Minibinder variants against a RelE/ParE family toxin

The target is a bacterial RelE/ParE family toxin from a type II toxin-antitoxin system.

Target sequence: MKFIFKESAARQIRKLEQPVRIRILKKLQFYASQENPLKFADSIKDSRFGNWKFRLGNYRVLFDIKENKIIILKIGDRKEIYK

Starting binder sequence: NQQQKEEAAKELVKMIQKQQEDAVNNGASSKEIYKMFNEAFNMGNELKHSNNQDVLGALDGYGQLAEKVQQ

All structures and binding outcomes here are predictions, with no affinity measurements behind them.

1. The substitution G63L, in helix 3 of the binder, gives a large predicted gain over the starting design. Glycine has no side chain and only grazes target R14, whereas leucine rests against both I13 and R14. It probably fills an empty space with nonpolar surface that suits the isoleucine and the aliphatic stem of the arginine. Binder Y34 and D60 also gain hydrogen bonds to target R14 and Q18, respectively. This variant becomes the current lead.

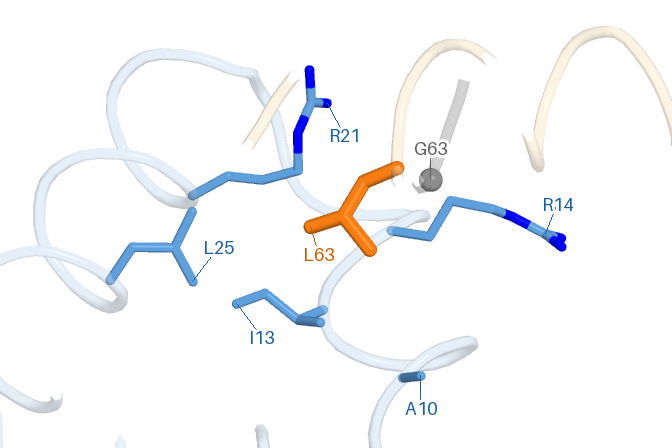
G63L near target I13, R14 and L25, with the old side chain gray, the new one orange and target residues blue. Throughout, dashed lines are the polar contacts of just the one model drawn; a bond that most other predictions lack is treated as absent in the text.

2. With L56Y and Q64D, both in helix 3, the binder underperforms the current lead in silico by a wide margin. Binder L56 lies against target I22, L25 and K26; tyrosine trades L25 for Q29, perhaps being too bulky for the same spot. Binder D64 forms a salt bridge with target R14, but Y34 and E67 lose their polar links to that arginine. Either substitution could be responsible, and neither is kept.

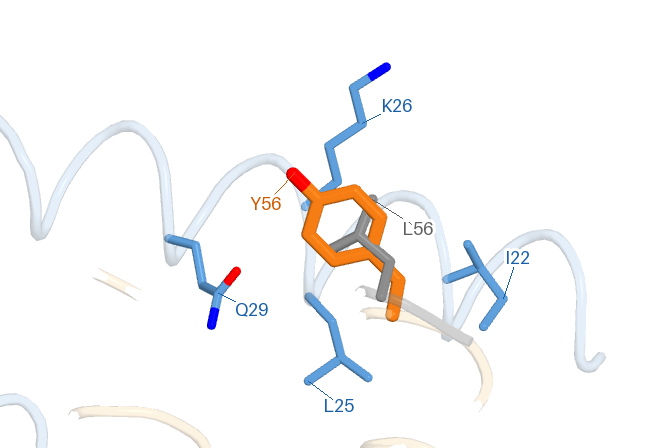
L56Y with target I22, L25, K26 and Q29.

3. L63E brings a large predicted loss. Glutamate still touches target I13 and R14 and also reaches R21, yet forms no salt bridge with either arginine. Meanwhile, target R14 loses its hydrogen bond to binder Y34 and its salt bridge to E67. Together with variant 1, this suggests that position 63 needs nonpolar bulk beside target I13, despite the positive charges nearby. Leucine stays.

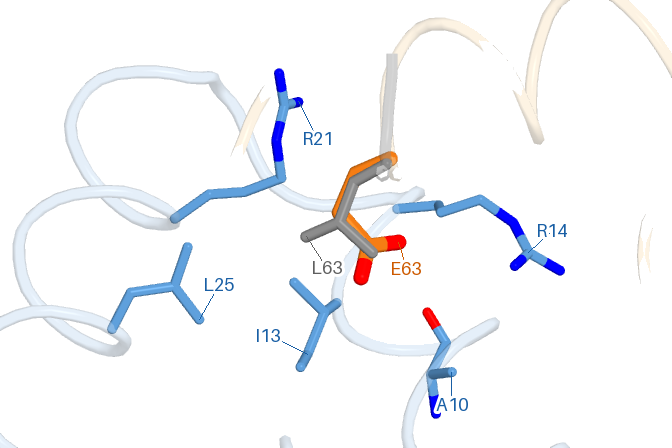
L63E beside target I13, R14 and R21.

4. D60F, in helix 3, is predicted to be harmful. The binder's aspartate forms a salt bridge with target R21, hydrogen-bonds to Q18 and touches I22. Phenylalanine leans against target R14 and R21 but can make neither polar interaction, and the ring contacts apparently do not make up the difference. The current lead keeps D60.

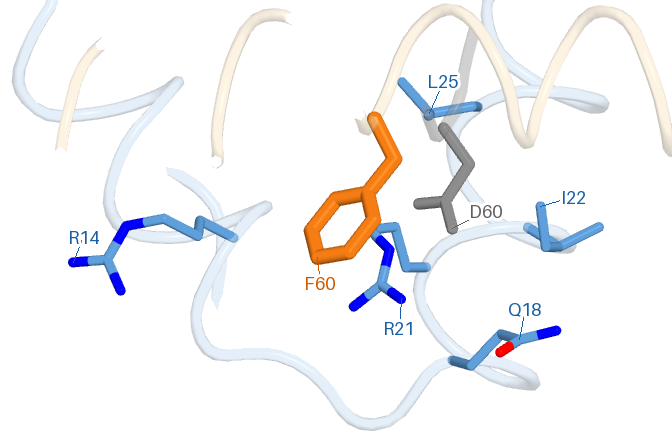
D60F among target R14, Q18, R21 and I22.

5. The E67P variant underperforms in silico. Proline remains in contact with target R14 but cannot form the glutamate's salt bridge, and binder L63 loses its contact with the same arginine. Proline also lacks a backbone amide hydrogen and may distort helix 3, so the cost could come from shape as well as charge. E67 is retained.

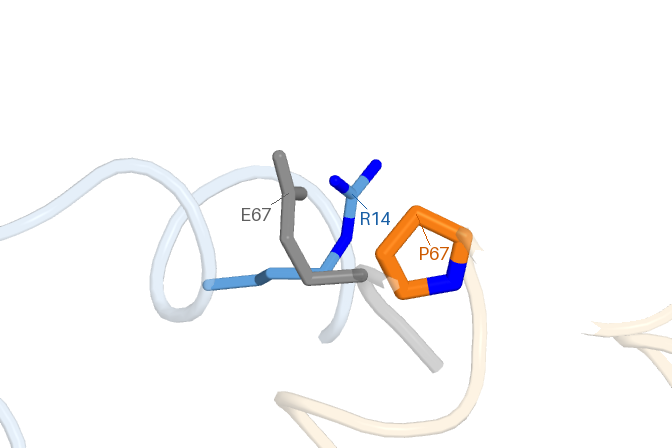
E67P next to target R14.

6. L56A results in a predicted loss. Alanine reaches only target K26, giving up the leucine's contacts with I22 and L25, and binder F41 also loses touch with target L25. This single substitution suggests that position 56 needs enough hydrophobic length to cover the patch. Both replacements so far, one larger and one smaller, miss target L25, and leucine remains in place.

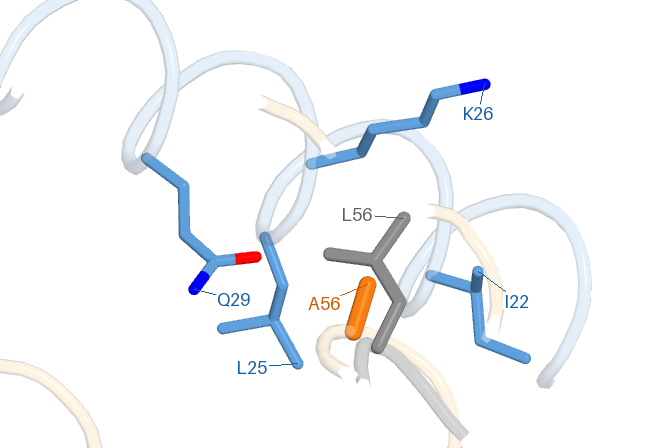
L56A with target I22, L25 and K26.

7. Combining N45A in helix 2 with S50A in the following loop is predicted to be harmless. Binder A45 still touches target A32, but the asparagine's hydrogen bonds to the target backbone at M1 and S33 are gone. Binder A50 makes no lasting contact, where serine meets target Q29 and F30. These interactions seem dispensable, or are offset by a new contact between binder F41 and target A32. The current lead is unchanged.

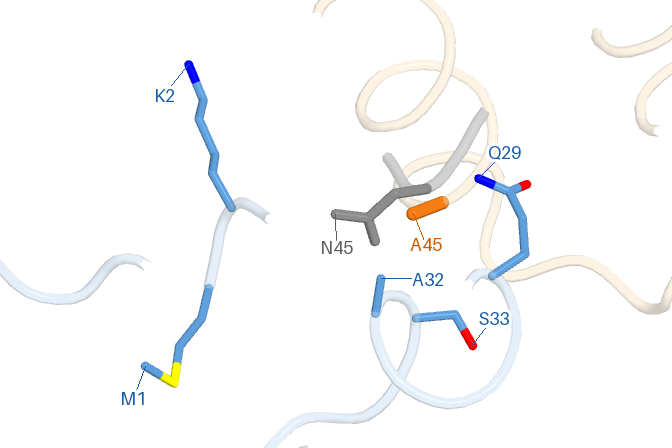
N45A near target M1, Q29, A32 and S33.

8. Y34Q with G44A, both in helix 2, performs about as well as the current lead in silico. Binder Y34 lies across target E7, A10 and R11 and hydrogen-bonds to R14, while glutamine keeps only A10. Binder position 44 hardly reaches target Q29 as either glycine or alanine. The tyrosine may matter less than its contacts imply, though new contacts elsewhere, such as binder L63 with target L25, could compensate. Neither substitution is carried forward.

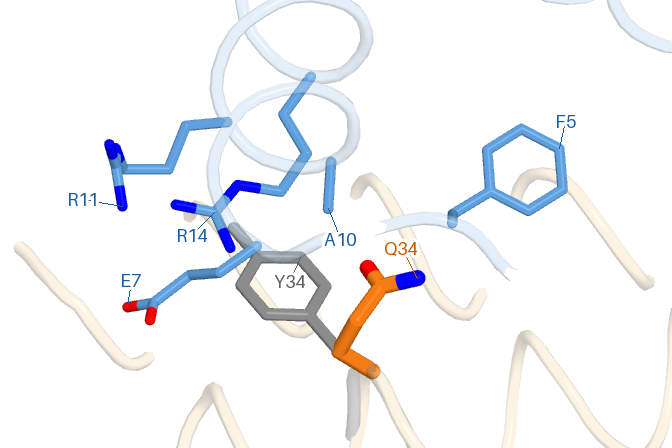
Y34Q facing target E7, A10, R11 and R14.

9. For D60K, the outcome is a predicted loss. Lysine preserves the hydrogen bond to target Q18 but puts a positive charge close to R21, replacing a salt bridge with a likely repulsion. As with D60F, the contact with target I22 disappears too. Both results point to a preference for a negative charge at binder position 60, so aspartate stays.

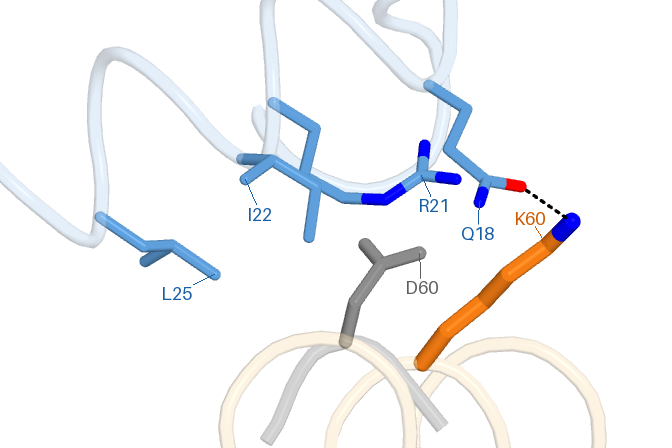
D60K beside target Q18, R21 and I22.

10. F37L in helix 2 and S50P in the loop are together predicted to be neutral. Binder F37 touches target F5 and L25, whereas the smaller leucine finds no consistent partner. Binder P50 keeps target F30 and lets go of Q29. The contacts do not readily explain why losing the aromatic ring costs so little. The pair is not adopted.

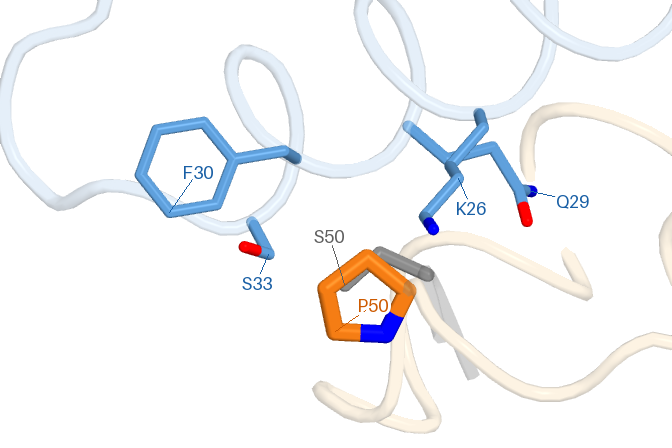
S50P near target Q29 and F30.

11. A variant carrying N38M and N45V, both in helix 2, underperforms in silico. Binder M38 touches target I4 and F5 but lacks the asparagine's hydrogen bond to the F5 backbone. Binder V45 likewise exchanges hydrogen bonds for simple contact with target Q29, A32 and S33. Since position 45 tolerates losing those bonds in variant 7, N38M is a plausible cause, although β-branched valine is also less suited to a helix than alanine. Both are dropped.

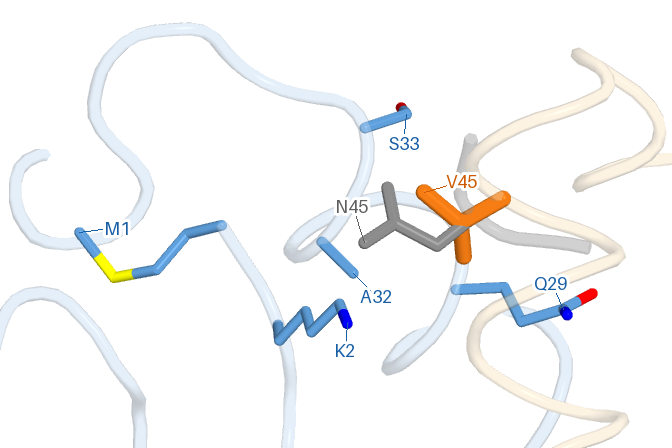
N45V with target Q29, A32 and S33.

12. N42D plus G44L, again in helix 2, is predicted to be harmful. Binder D42 stays against target K2 but loses the hydrogen bond to the F3 backbone, probably because aspartate lacks the amide donor. Binder L44 presses on target Q29, while F41 loses its backbone hydrogen bond to that glutamine and its contact with target L25. The effects of the missing bond and the added bulk cannot be separated, and the current lead stands.

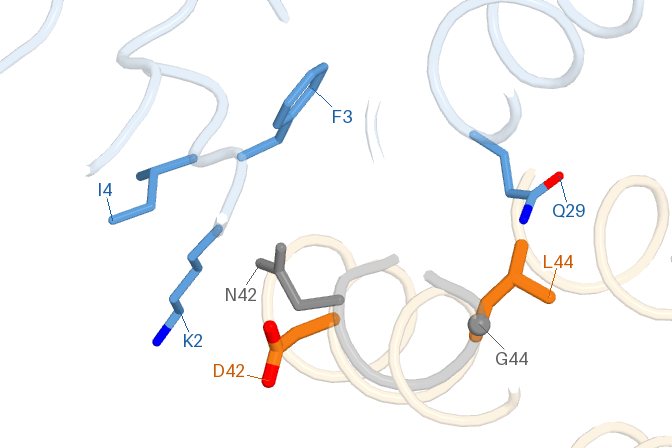
N42D and G44L with target K2, F3 and Q29.

13. E67D leads to a predicted loss. Aspartate, like glutamate, touches target R14 and forms a salt bridge with it, so the contacts do not explain the result. The longer glutamate may meet the arginine with better geometry. Charge alone appears insufficient at this position, and the binder keeps E67.

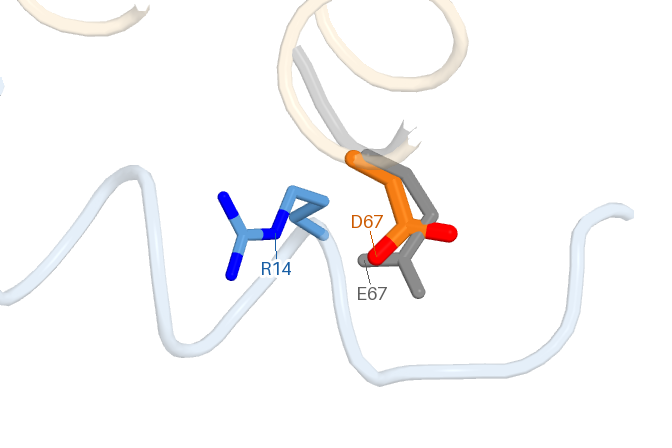
E67D next to target R14.

14. Pairing F41Y in helix 2 with E67D produces a large predicted loss. Binder F41 nestles among target F3, F5, L25, L28 and Q29. Tyrosine adds hydrogen bonds to the target backbone at L25 and Q29 but loses L28, while binder D67 again bridges to target R14. Because E67D alone costs less, F41Y probably adds to the damage, perhaps by forcing a hydroxyl into a snug, largely nonpolar pocket. Neither is retained.

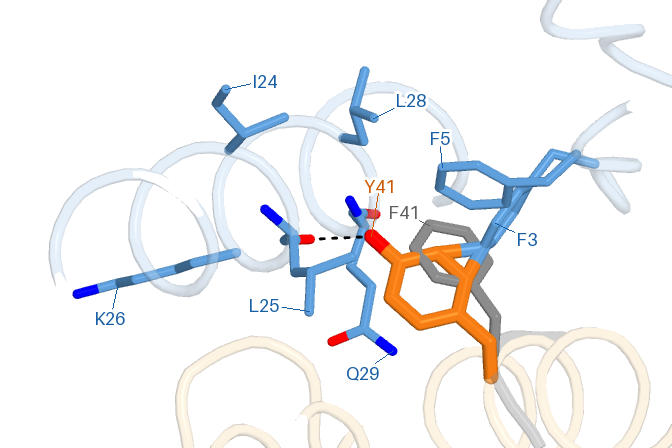
F41Y among target F3, F5, L25, L28 and Q29.

15. With N45A and Q70D, the binder outperforms the current lead in silico. Near the end of helix 3, Q70 only brushes target R14, whereas D70 lies against it and forms a salt bridge. Binder A45 keeps its contact with target A32 and its backbone hydrogen bond to Q29, and binder K48 gains a hydrogen bond to the target's S33 backbone. Given the neutral result of variant 7, the new salt bridge is the likelier source of the gain, but neither substitution is tested alone. Both enter the current lead.

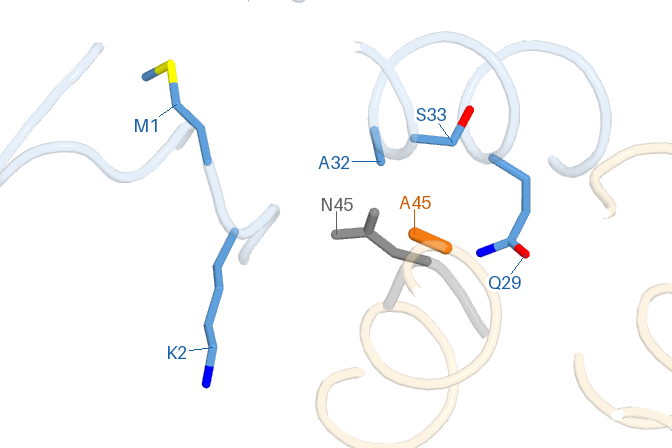
N45A beside target Q29, A32 and S33.

16. Q64K is predicted to be harmless, with no advantage over the current lead. Binder Q64 only skims target Q18 and R21, and lysine is similarly marginal against R21. The side chain probably sits too far out for its charge to matter much, although binder D60 loses its hydrogen bond to target Q18 and binder E67 its salt bridge to target R14. Glutamine stays.

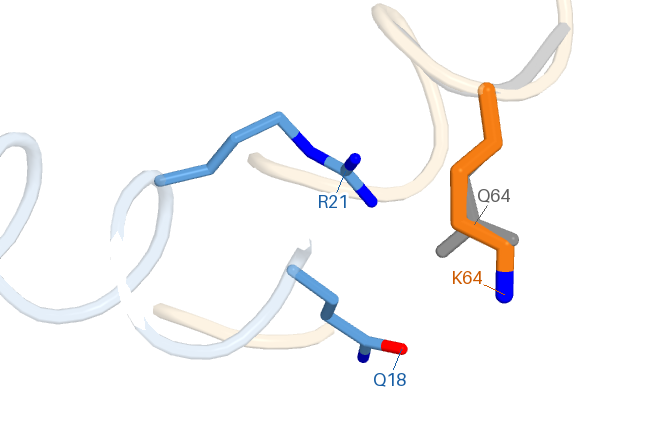
Q64K near target Q18 and R21.

17. G57K, in helix 3, leaves predicted binding about the same. Glycine and lysine both make only glancing contact with target I22, which suggests that the added side chain points mostly into solvent. The substitution is not carried forward.

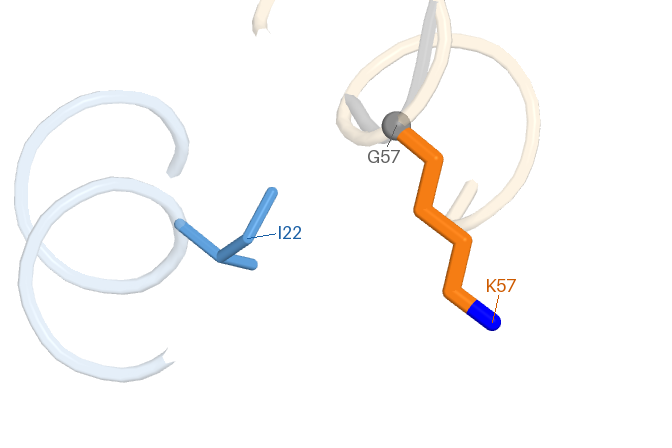
G57K near target I22.

The best design overall is variant 15, which carries N45A, G63L and Q70D and far outperforms the starting binder in silico.

Final binder sequence: NQQQKEEAAKELVKMIQKQQEDAVNNGASSKEIYKMFNEAFNMGAELKHSNNQDVLGALDGYLQLAEKVDQ

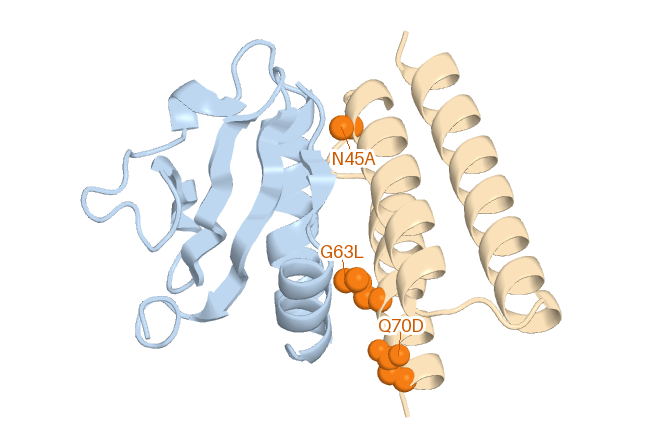
The final complex, with the target pale blue, the binder pale orange and the side chains that differ from the start as orange spheres.

Against this target, the predictions favor a closely fitted hydrophobic center. On the binder, that means phenylalanine at 41 for the target pocket of F3, F5, L25 and L28, leucine at 56 for target I22 and L25, and leucine at 63 for target I13 and the stem of R14. Alongside these, they favor acidic side chains on helix 3: aspartate at 60 facing target R21, and glutamate at 67 and probably aspartate at 70 facing target R14. Binder N38 and N42, which hydrogen-bond to the backbone of the target's strand, seem worth keeping, though the evidence comes from paired substitutions.

Binder positions 34, 37, 50 and 57 appear tolerant of the replacements tried, as do 44 and 45 of alanine and 64 of lysine. The predictions disfavor glycine or glutamate at 63, a shorter side chain at 56 or 67, proline at 67, and an aromatic or positive residue at 60. Tyrosine at 41 or 56 is also best avoided, since each appears in a pair with a large predicted loss.